Mutating a minibinder against a LytTR-type domain protein

The target, an HTH LytTR-type domain-containing protein from Arcticibacterium luteifluviistationis, is modelled with this sequence: MKILNQPKFLNQTEPSMISHLQASSNYTVLTMKNGKKLISAYHLKTFEILFSDEDFIRINRANLVNSSFIKRTVLSDHGIYIQLKNKEEILIPRRRKAMLQEKYPNLFTTSQTTL

The starting design is a 66-residue minibinder: QELANLSEEERRTLERAWREFKRAFRSGKLTDEMVSRFIDVLKKFGFNVIEMDESSGSVRLIAVEQ

Predicted starting complex, target first:
């Protein structure tokens, strides 16, 4: 996929090379699939808008995830989590479950139920 | 880069902050507070992105002009 109208710092970065983005205090950490990290002064919401035509999913307030990097969704009696291919786990808040299930039904059809 | 538009004092301030950031990163002592403060400095000078590679220890500033 190409990005034709993006901020200049993305000229060398294809969205498909990003595994996930995480908000911190006043910056965003972009984790690349090759292990590099970019630290950006842009807010996570800026990237959510920039990547709106990409396969990124806003899982919660702090995490925007490339769907291609999601290994599975885990449903348990303690909560619902996304497990990434690097084994990192990201909580799906209860208030976002219904919207995520409606917008991204495939996210929940491959999930596993655990205790 | 956009460094040509900076005053001498601004350039020295940015260079000092940059050296301190790199030293903290390479020594493994980089904290969220240090990153946050450096981001505030970068915004003043039009830099918005830091590329870090933990394996090589390399760090680069990437200018993002508005």
């Amino acid at each position: 996929m190409k990005i034709l109208n993006q901020p200049k710092f993305l000229n060398q970065t294809e969205p498909s090379m990003i595994s996930h983005l995480q908000a911190s205090s006043n910056y965003t950490v972009l984790t690349m699939k090759n292990g590099k990290k970019l630290i950006s002064a842009y807010h996570l919401k800026t990237f959510e808008i920039l990547f709106s035509d990409e396969d990124f999913i806003r899982i919660n307030r702090a995490n925007l995830v490339n769907s291609s990097f999601i290994k599975r969704t885990v449903l348990s009696d303690h909560g619902i989590y996304i497990q990434l291919k690097n084994k990192e786990e990201i909580l799906i808040p209860r208030r976002r479950k219904a919207m995520l299930q409606e917008k991204y039904p495939n996210l929940f059809t491959t999930s596993q139920t655990t205790l | 880069q956009e460094l040509a538009n900076l005053s001498e004092e601004e350039r020295r301030t940015l260079e000092r902050a940059w050296r301190e950031f790199k030293r903290a990163f390479r020594s493994g002592k980089l904290t969220d507070e240090m990153v946050s403060r450096f981001i505030d400095v970068l915004k003043k000078f039009g830099f918005n992105v830091i590329e870090m590679d933990e394996s090589s220890g390399s760090v680069r500033l990437i200018a993002v002009e508005q």

The site centers on a target strand, K36 to S40, followed by A41 and Y42. It also takes in the target's S24 to Y27 loop and its Q6 to F9 segment. The binder's first strand pairs with the target strand, binder N48, I50 and M52 making backbone hydrogen bonds to target A41, I39 and K37, respectively. Its second helix lays V35 and I39 against target Y27 and I39, while binder D32, S36 and D40 hydrogen-bond to the loop.

Every structure here, and every gain, loss or lack of change, is computed rather than measured. Each mutant is built on and compared with the reference, the best design so far.

The first mutant, S36->N, M52->Q and V64->I, is predicted to bind worse. In the reference, S36 hydrogen-bonds to target N26, M52 covers target I39, and V64 rests against target P7 and Y42. The mutant cannot be placed reliably, so its contacts are unknown, but a polar glutamine may be a poor partner for target I39.

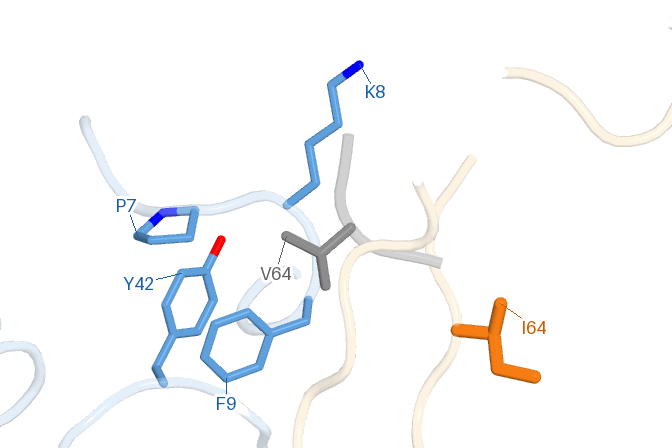
V64->I overlaid on the reference pose, with the old side chain gray, the new one orange, and target P7, K8, F9 and Y42 blue. These views use one predicted model apiece and draw its polar contacts as dashes; the text counts only contacts that most of the models share.

D32->E with D40->E leaves predicted binding about the same. Both longer acids keep a hydrogen bond, E32 to target S24 and E40 to target N26, although position 32 lets go of target Y27. The loop seems to tolerate the extra reach, and the reference stays.

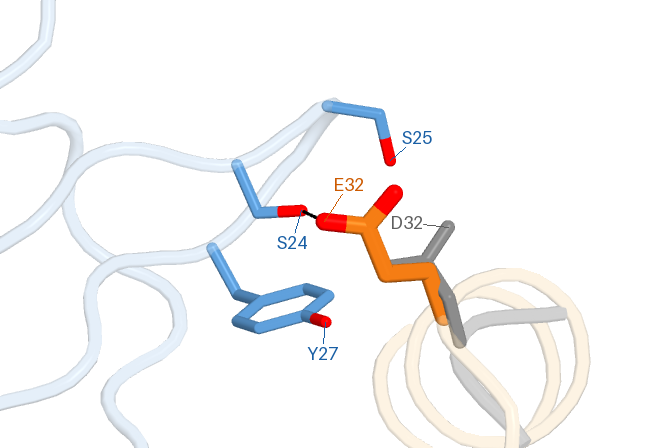
D32->E beside target S24, S25 and Y27.

Combining I50->T, M52->N and V64->M is computed to be unfavorable. I50 and M52 both lie against target I39 in the reference, and making them polar together plausibly strips away its hydrophobic cover. There is no dependable model of the new complex to confirm this.

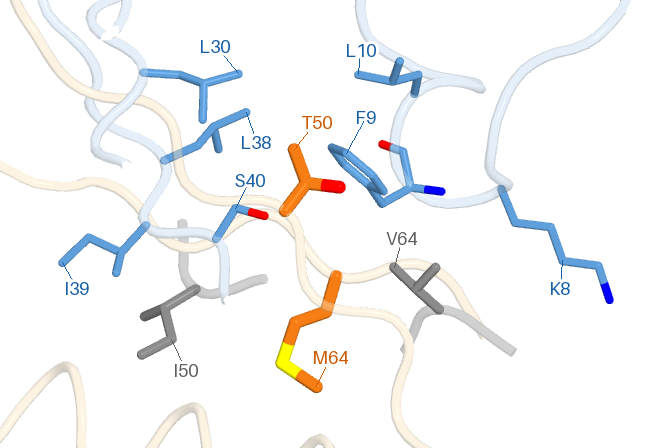
V64->M and I50->T overlaid on the reference pose, near target K8, F9, L38 and I39.

D40->T and E65->Q are together computed to be neutral, and neither is kept. T40 only grazes target N26, where the aspartate made a hydrogen bond. Q65 trades a salt bridge with target K8 for packing against target I3 and a backbone bond to target L4. Either the old contacts matter little or the new ones compensate.

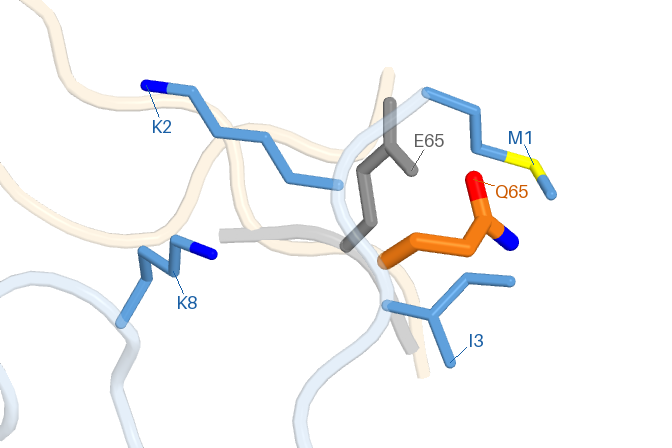
E65->Q with target M1, K2, I3 and K8.

The mutant N48->M, I50->A and M52->E is a poorer predicted binder. It alters all three residues that pair with the target strand, and its pose is uncertain. Backbone bonds need no particular side chain, so a likelier cost is the shrunken side chain and new charge beside hydrophobic target I39.

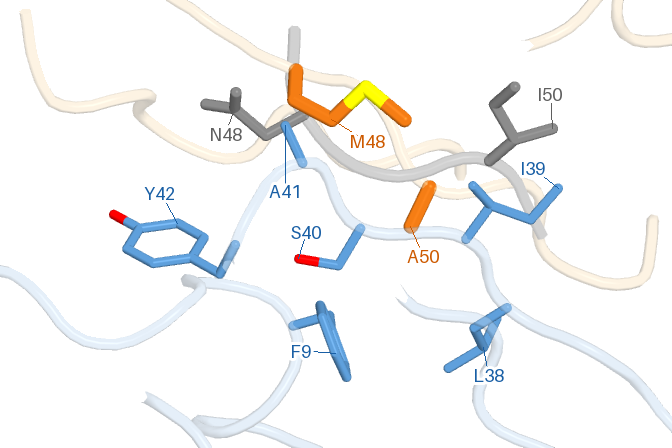
N48->M and I50->A with target F9 and L38 to Y42.

D32->L, S36->N and K43->E are expected to reduce affinity. The original residues hydrogen-bond to target S24, Y27 and N26 and lean on target A41; the new ones cannot be located with confidence. Leucine cannot make the aspartate's side-chain bonds, and S36->N has now appeared in two losses, though never alone.

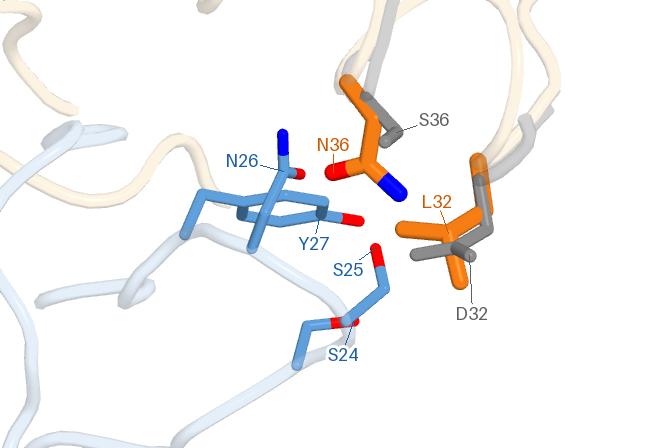
D32->L and S36->N overlaid on the reference pose, beside target S24 to Y27.

V35->I with V49->G is predicted to bind better and becomes the reference. I35 meets target Y27 and I39 as the valine did, and its extra carbon may fill that hydrophobic patch more fully. G49 gives up packing against target F9 and L38 and only brushes target I39 and S40, while binder N48 loses its packing with target A41. The isoleucine is easier to rationalize, but the two effects cannot be separated.

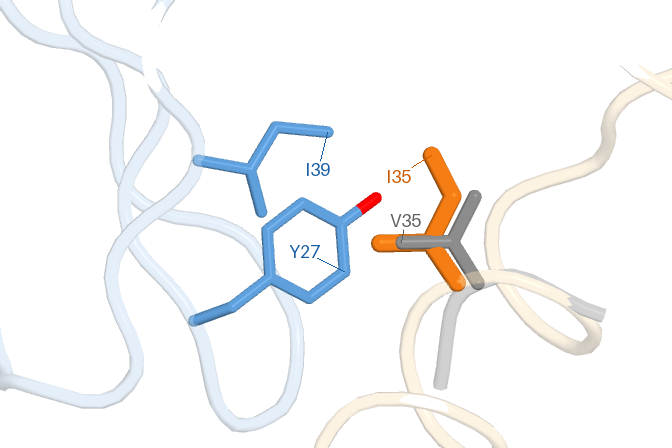
V35->I against target Y27 and I39.

S36->M, I50->L and D53->E are computed to be strongly unfavorable. No trustworthy pose emerges to show what becomes of their respective contacts with target N26, I39 and K36. Two of the changes are conservative, which casts suspicion on replacing the small, hydrogen-bonding serine with a long, nonpolar methionine.

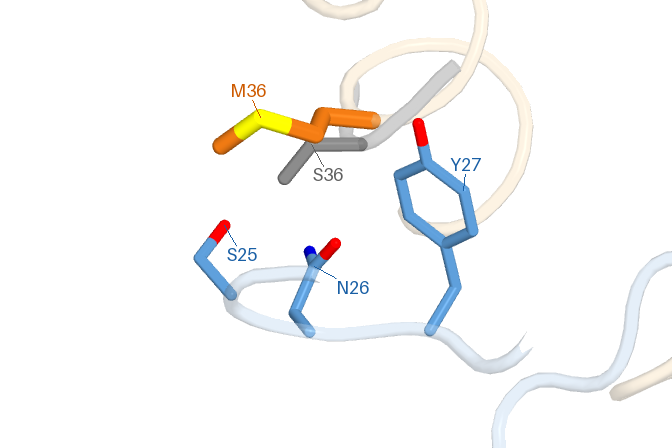
S36->M beside target S25, N26 and Y27.

S36->R with G49->S gives a poorer predicted binder. Its placement is unresolved, but G49 had little contact to lose, whereas S36 bonds to target N26. Arginine may be too bulky so close to the loop, although a cost from S49 cannot be excluded.

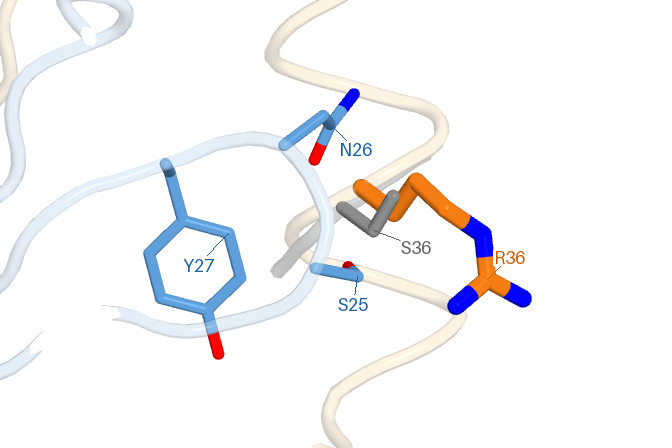
S36->R beside target S25, N26 and Y27.

N48->E and M52->L are expected to enhance affinity, and both are carried forward. E48 retains the backbone bond to target A41 and the packing against target Y42. It also reaches target P7 and hydrogen-bonds to target Y42 and the backbone of target K8, a role well suited to a longer side chain ending in two acceptor oxygens. L52 preserves the methionine's contacts with target K37 and I39, so the new network is the more likely source of the gain.

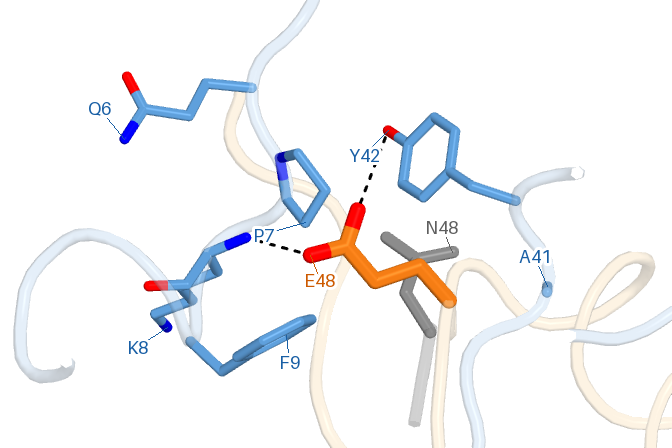
N48->E among target Q6 to F9, A41 and Y42.

With D40->M, I50->R and E51->L, the design is predicted to bind worse, and its pose shifts. M40 loses the hydrogen bond to target N26, R50 loses both backbone pairing and packing with target I39, and L51 moves from target L38 to S40. Binder I39 and K43 pick up target N26, but binder I39 leaves target I39, and E48 loses target P7 and its backbone bond to target A41. A long, charged residue at 50 may be prying the strands apart.

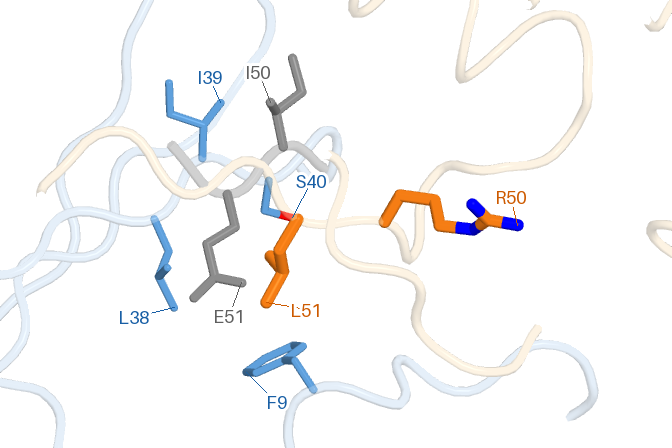
E51->L and I50->R near target F9, L38, I39 and S40, with the old binder overlaid on the new pose.

The pair E48->L and I62->T is computed to be unfavorable. L48 keeps the backbone pairing and sits against target A41 and Y42, but loses target P7 and the hydrogen bonds to target K8 and Y42. On the second strand, T62 touches target F9 as the isoleucine did, and elsewhere binder D53 gains contact with target K36. This supports, without proving, the value of the glutamate's polar network.

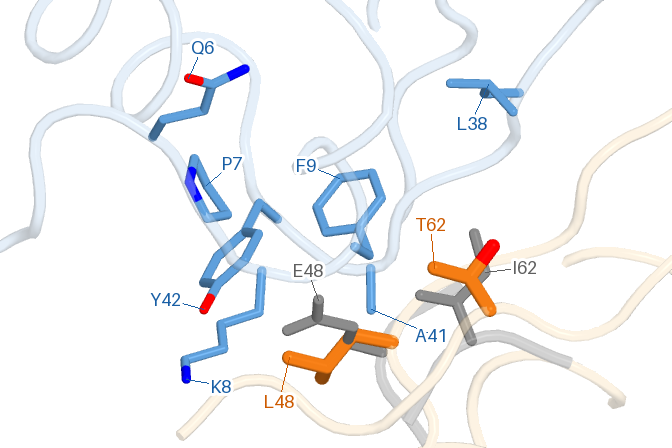
E48->L and I62->T with target P7, K8, F9, A41 and Y42.

D32->E, S56->T and V64->G make a better predicted binder, which takes over as the reference. E32 only skims target S24 and Y27, where the aspartate made hydrogen bonds, and loop positions 56 and 64 have no lasting target contact before or after. The contacts do not explain this gain.

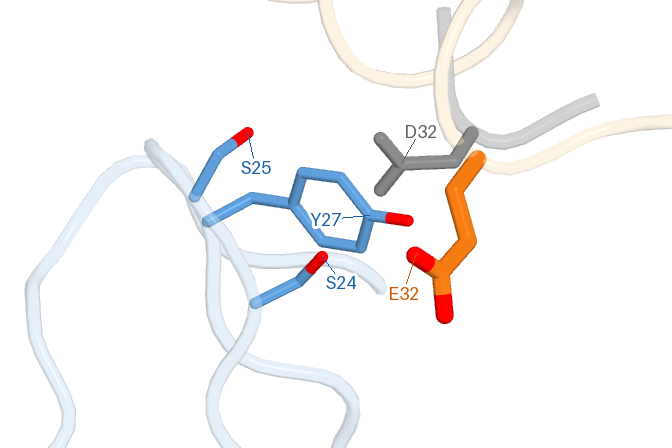
D32->E next to target S24, S25 and Y27.

E32->M with I50->T has no clear effect on predicted affinity and is not adopted. Position 32 remains at the fringe, and T50 keeps both backbone pairing and packing with target I39. Binder E48 gains contact with target K8, while S36 loses a bond to target S25. Threonine, branched like isoleucine, seems acceptable here, perhaps because L52 is still hydrophobic, unlike the N52 that accompanied it earlier.

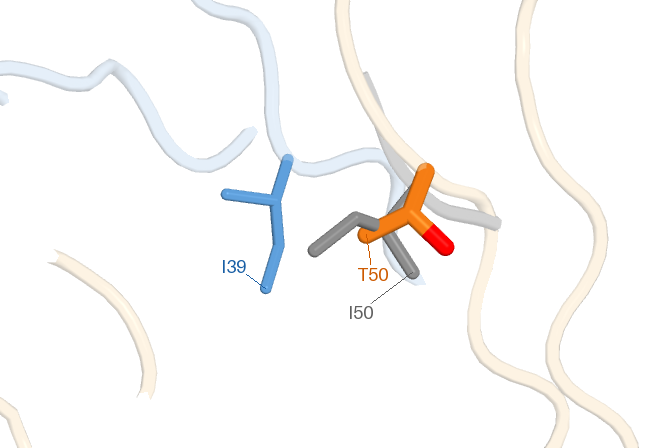
I50->T against target I39.

E32->L and I39->V are expected to reduce affinity. Position 32 hardly engages the target either way. Binder V39 still meets target Y27 and A41 but exchanges target I39 for N26, and new contacts from K43 to target N26 and from E48 to target K8 do not rescue it. The shorter side chain probably leaves the hydrophobic center underfilled.

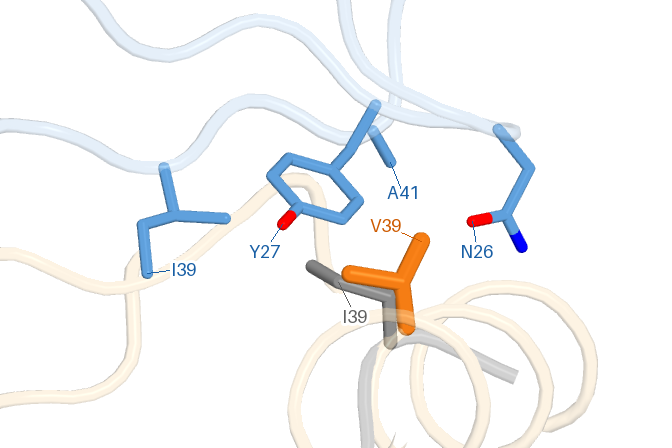
Binder I39->V among target N26, Y27, I39 and A41.

Predicted binding is essentially unchanged by E54->D and I62->Q, so the reference stands. Loop position 54 has no stable target partner in either form, and Q62 still lies against target F9, a contact that apparently accepts a polar side chain.

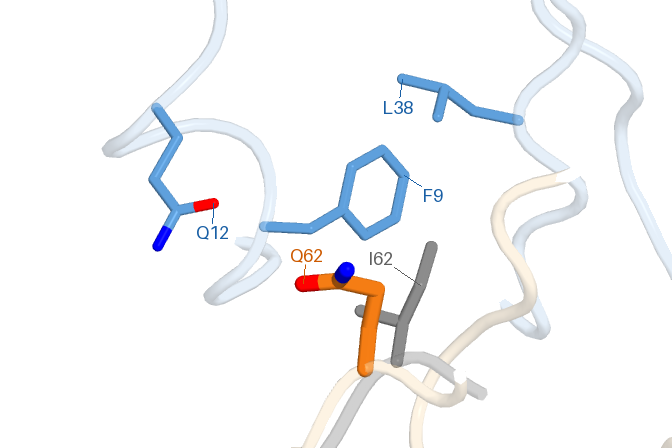
I62->Q with target F9, Q12 and L38.

K43->Q with E51->D is also computed to be neutral and is left behind. Q43 rests on target A41 as the lysine did. D51 forms a salt bridge with target K36 and packs against target L38, where the glutamate made only glancing contact, yet the pair brings no net benefit.

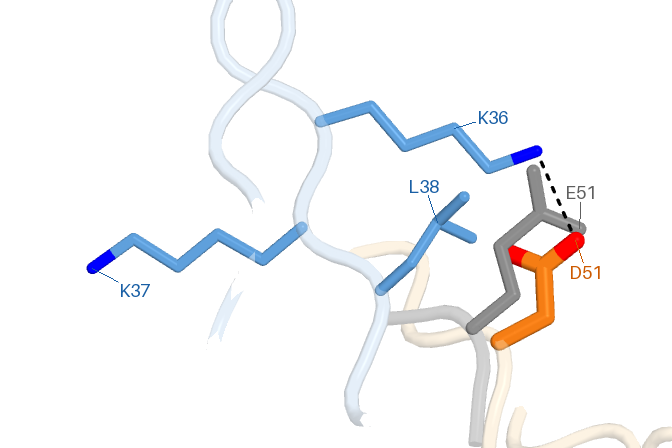
E51->D beside target K36, K37 and L38.

L3->Y, S55->R and E65->P are computed to be favorable and are kept. Loop positions 3 and 55 have no persistent target contact, and P65, like the glutamate, scarcely reaches target K8. Binder E48 gains packing against that lysine, but otherwise the contacts offer little explanation.

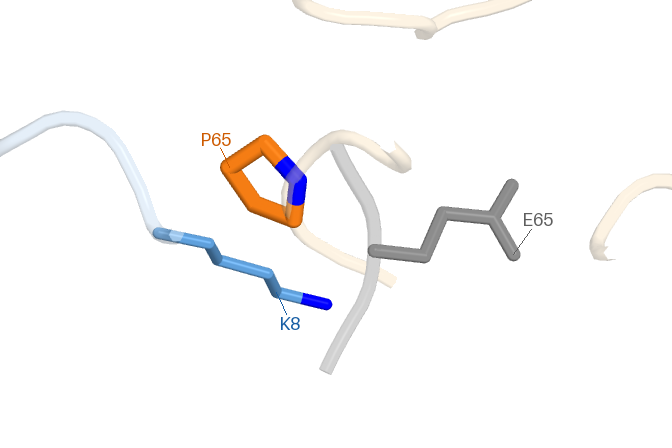
E65->P near target K8.

That mutant is the best design overall, with a confidently modelled interface and far better predicted binding than the start. It carries L3->Y, D32->E, V35->I, N48->E, V49->G, M52->L, S55->R, S56->T, V64->G and E65->P.

Its sequence is: QEYANLSEEERRTLERAWREFKRAFRSGKLTEEMISRFIDVLKKFGFEGIELDERTGSVRLIAGPQ

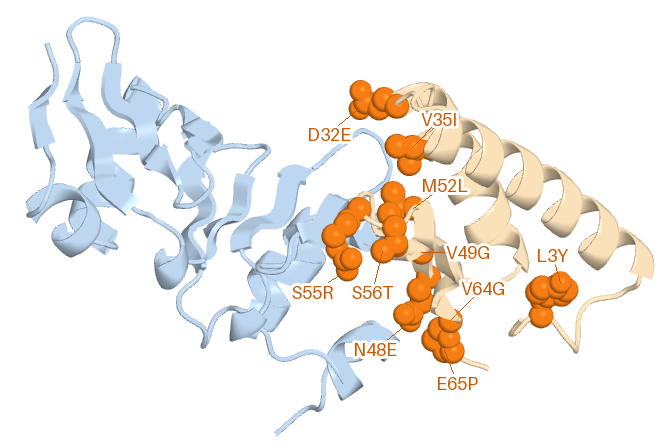
The final complex, with the target pale blue, the binder pale orange, and side chains that differ from the start as orange spheres.

Against this target, the predictions favor a binder strand paired through positions 48, 50 and 52, with hydrophobic cover over target I39 and Y27: isoleucine at binder 35, 39 and 50, and leucine or methionine at 52. They also favor glutamate at 48, to hydrogen-bond to target K8 and Y42, and a small serine at 36 facing target S25 and N26. Binder positions 32, 40, 43, 51 and 62 appear more forgiving, and 50 can accept threonine. Because mutations always came in groups, these preferences are inferences, but the predictions argue against larger residues at 36, a shorter one at 39, a nonpolar one at 48, alanine or arginine at 50, and polar or charged side chains at 52.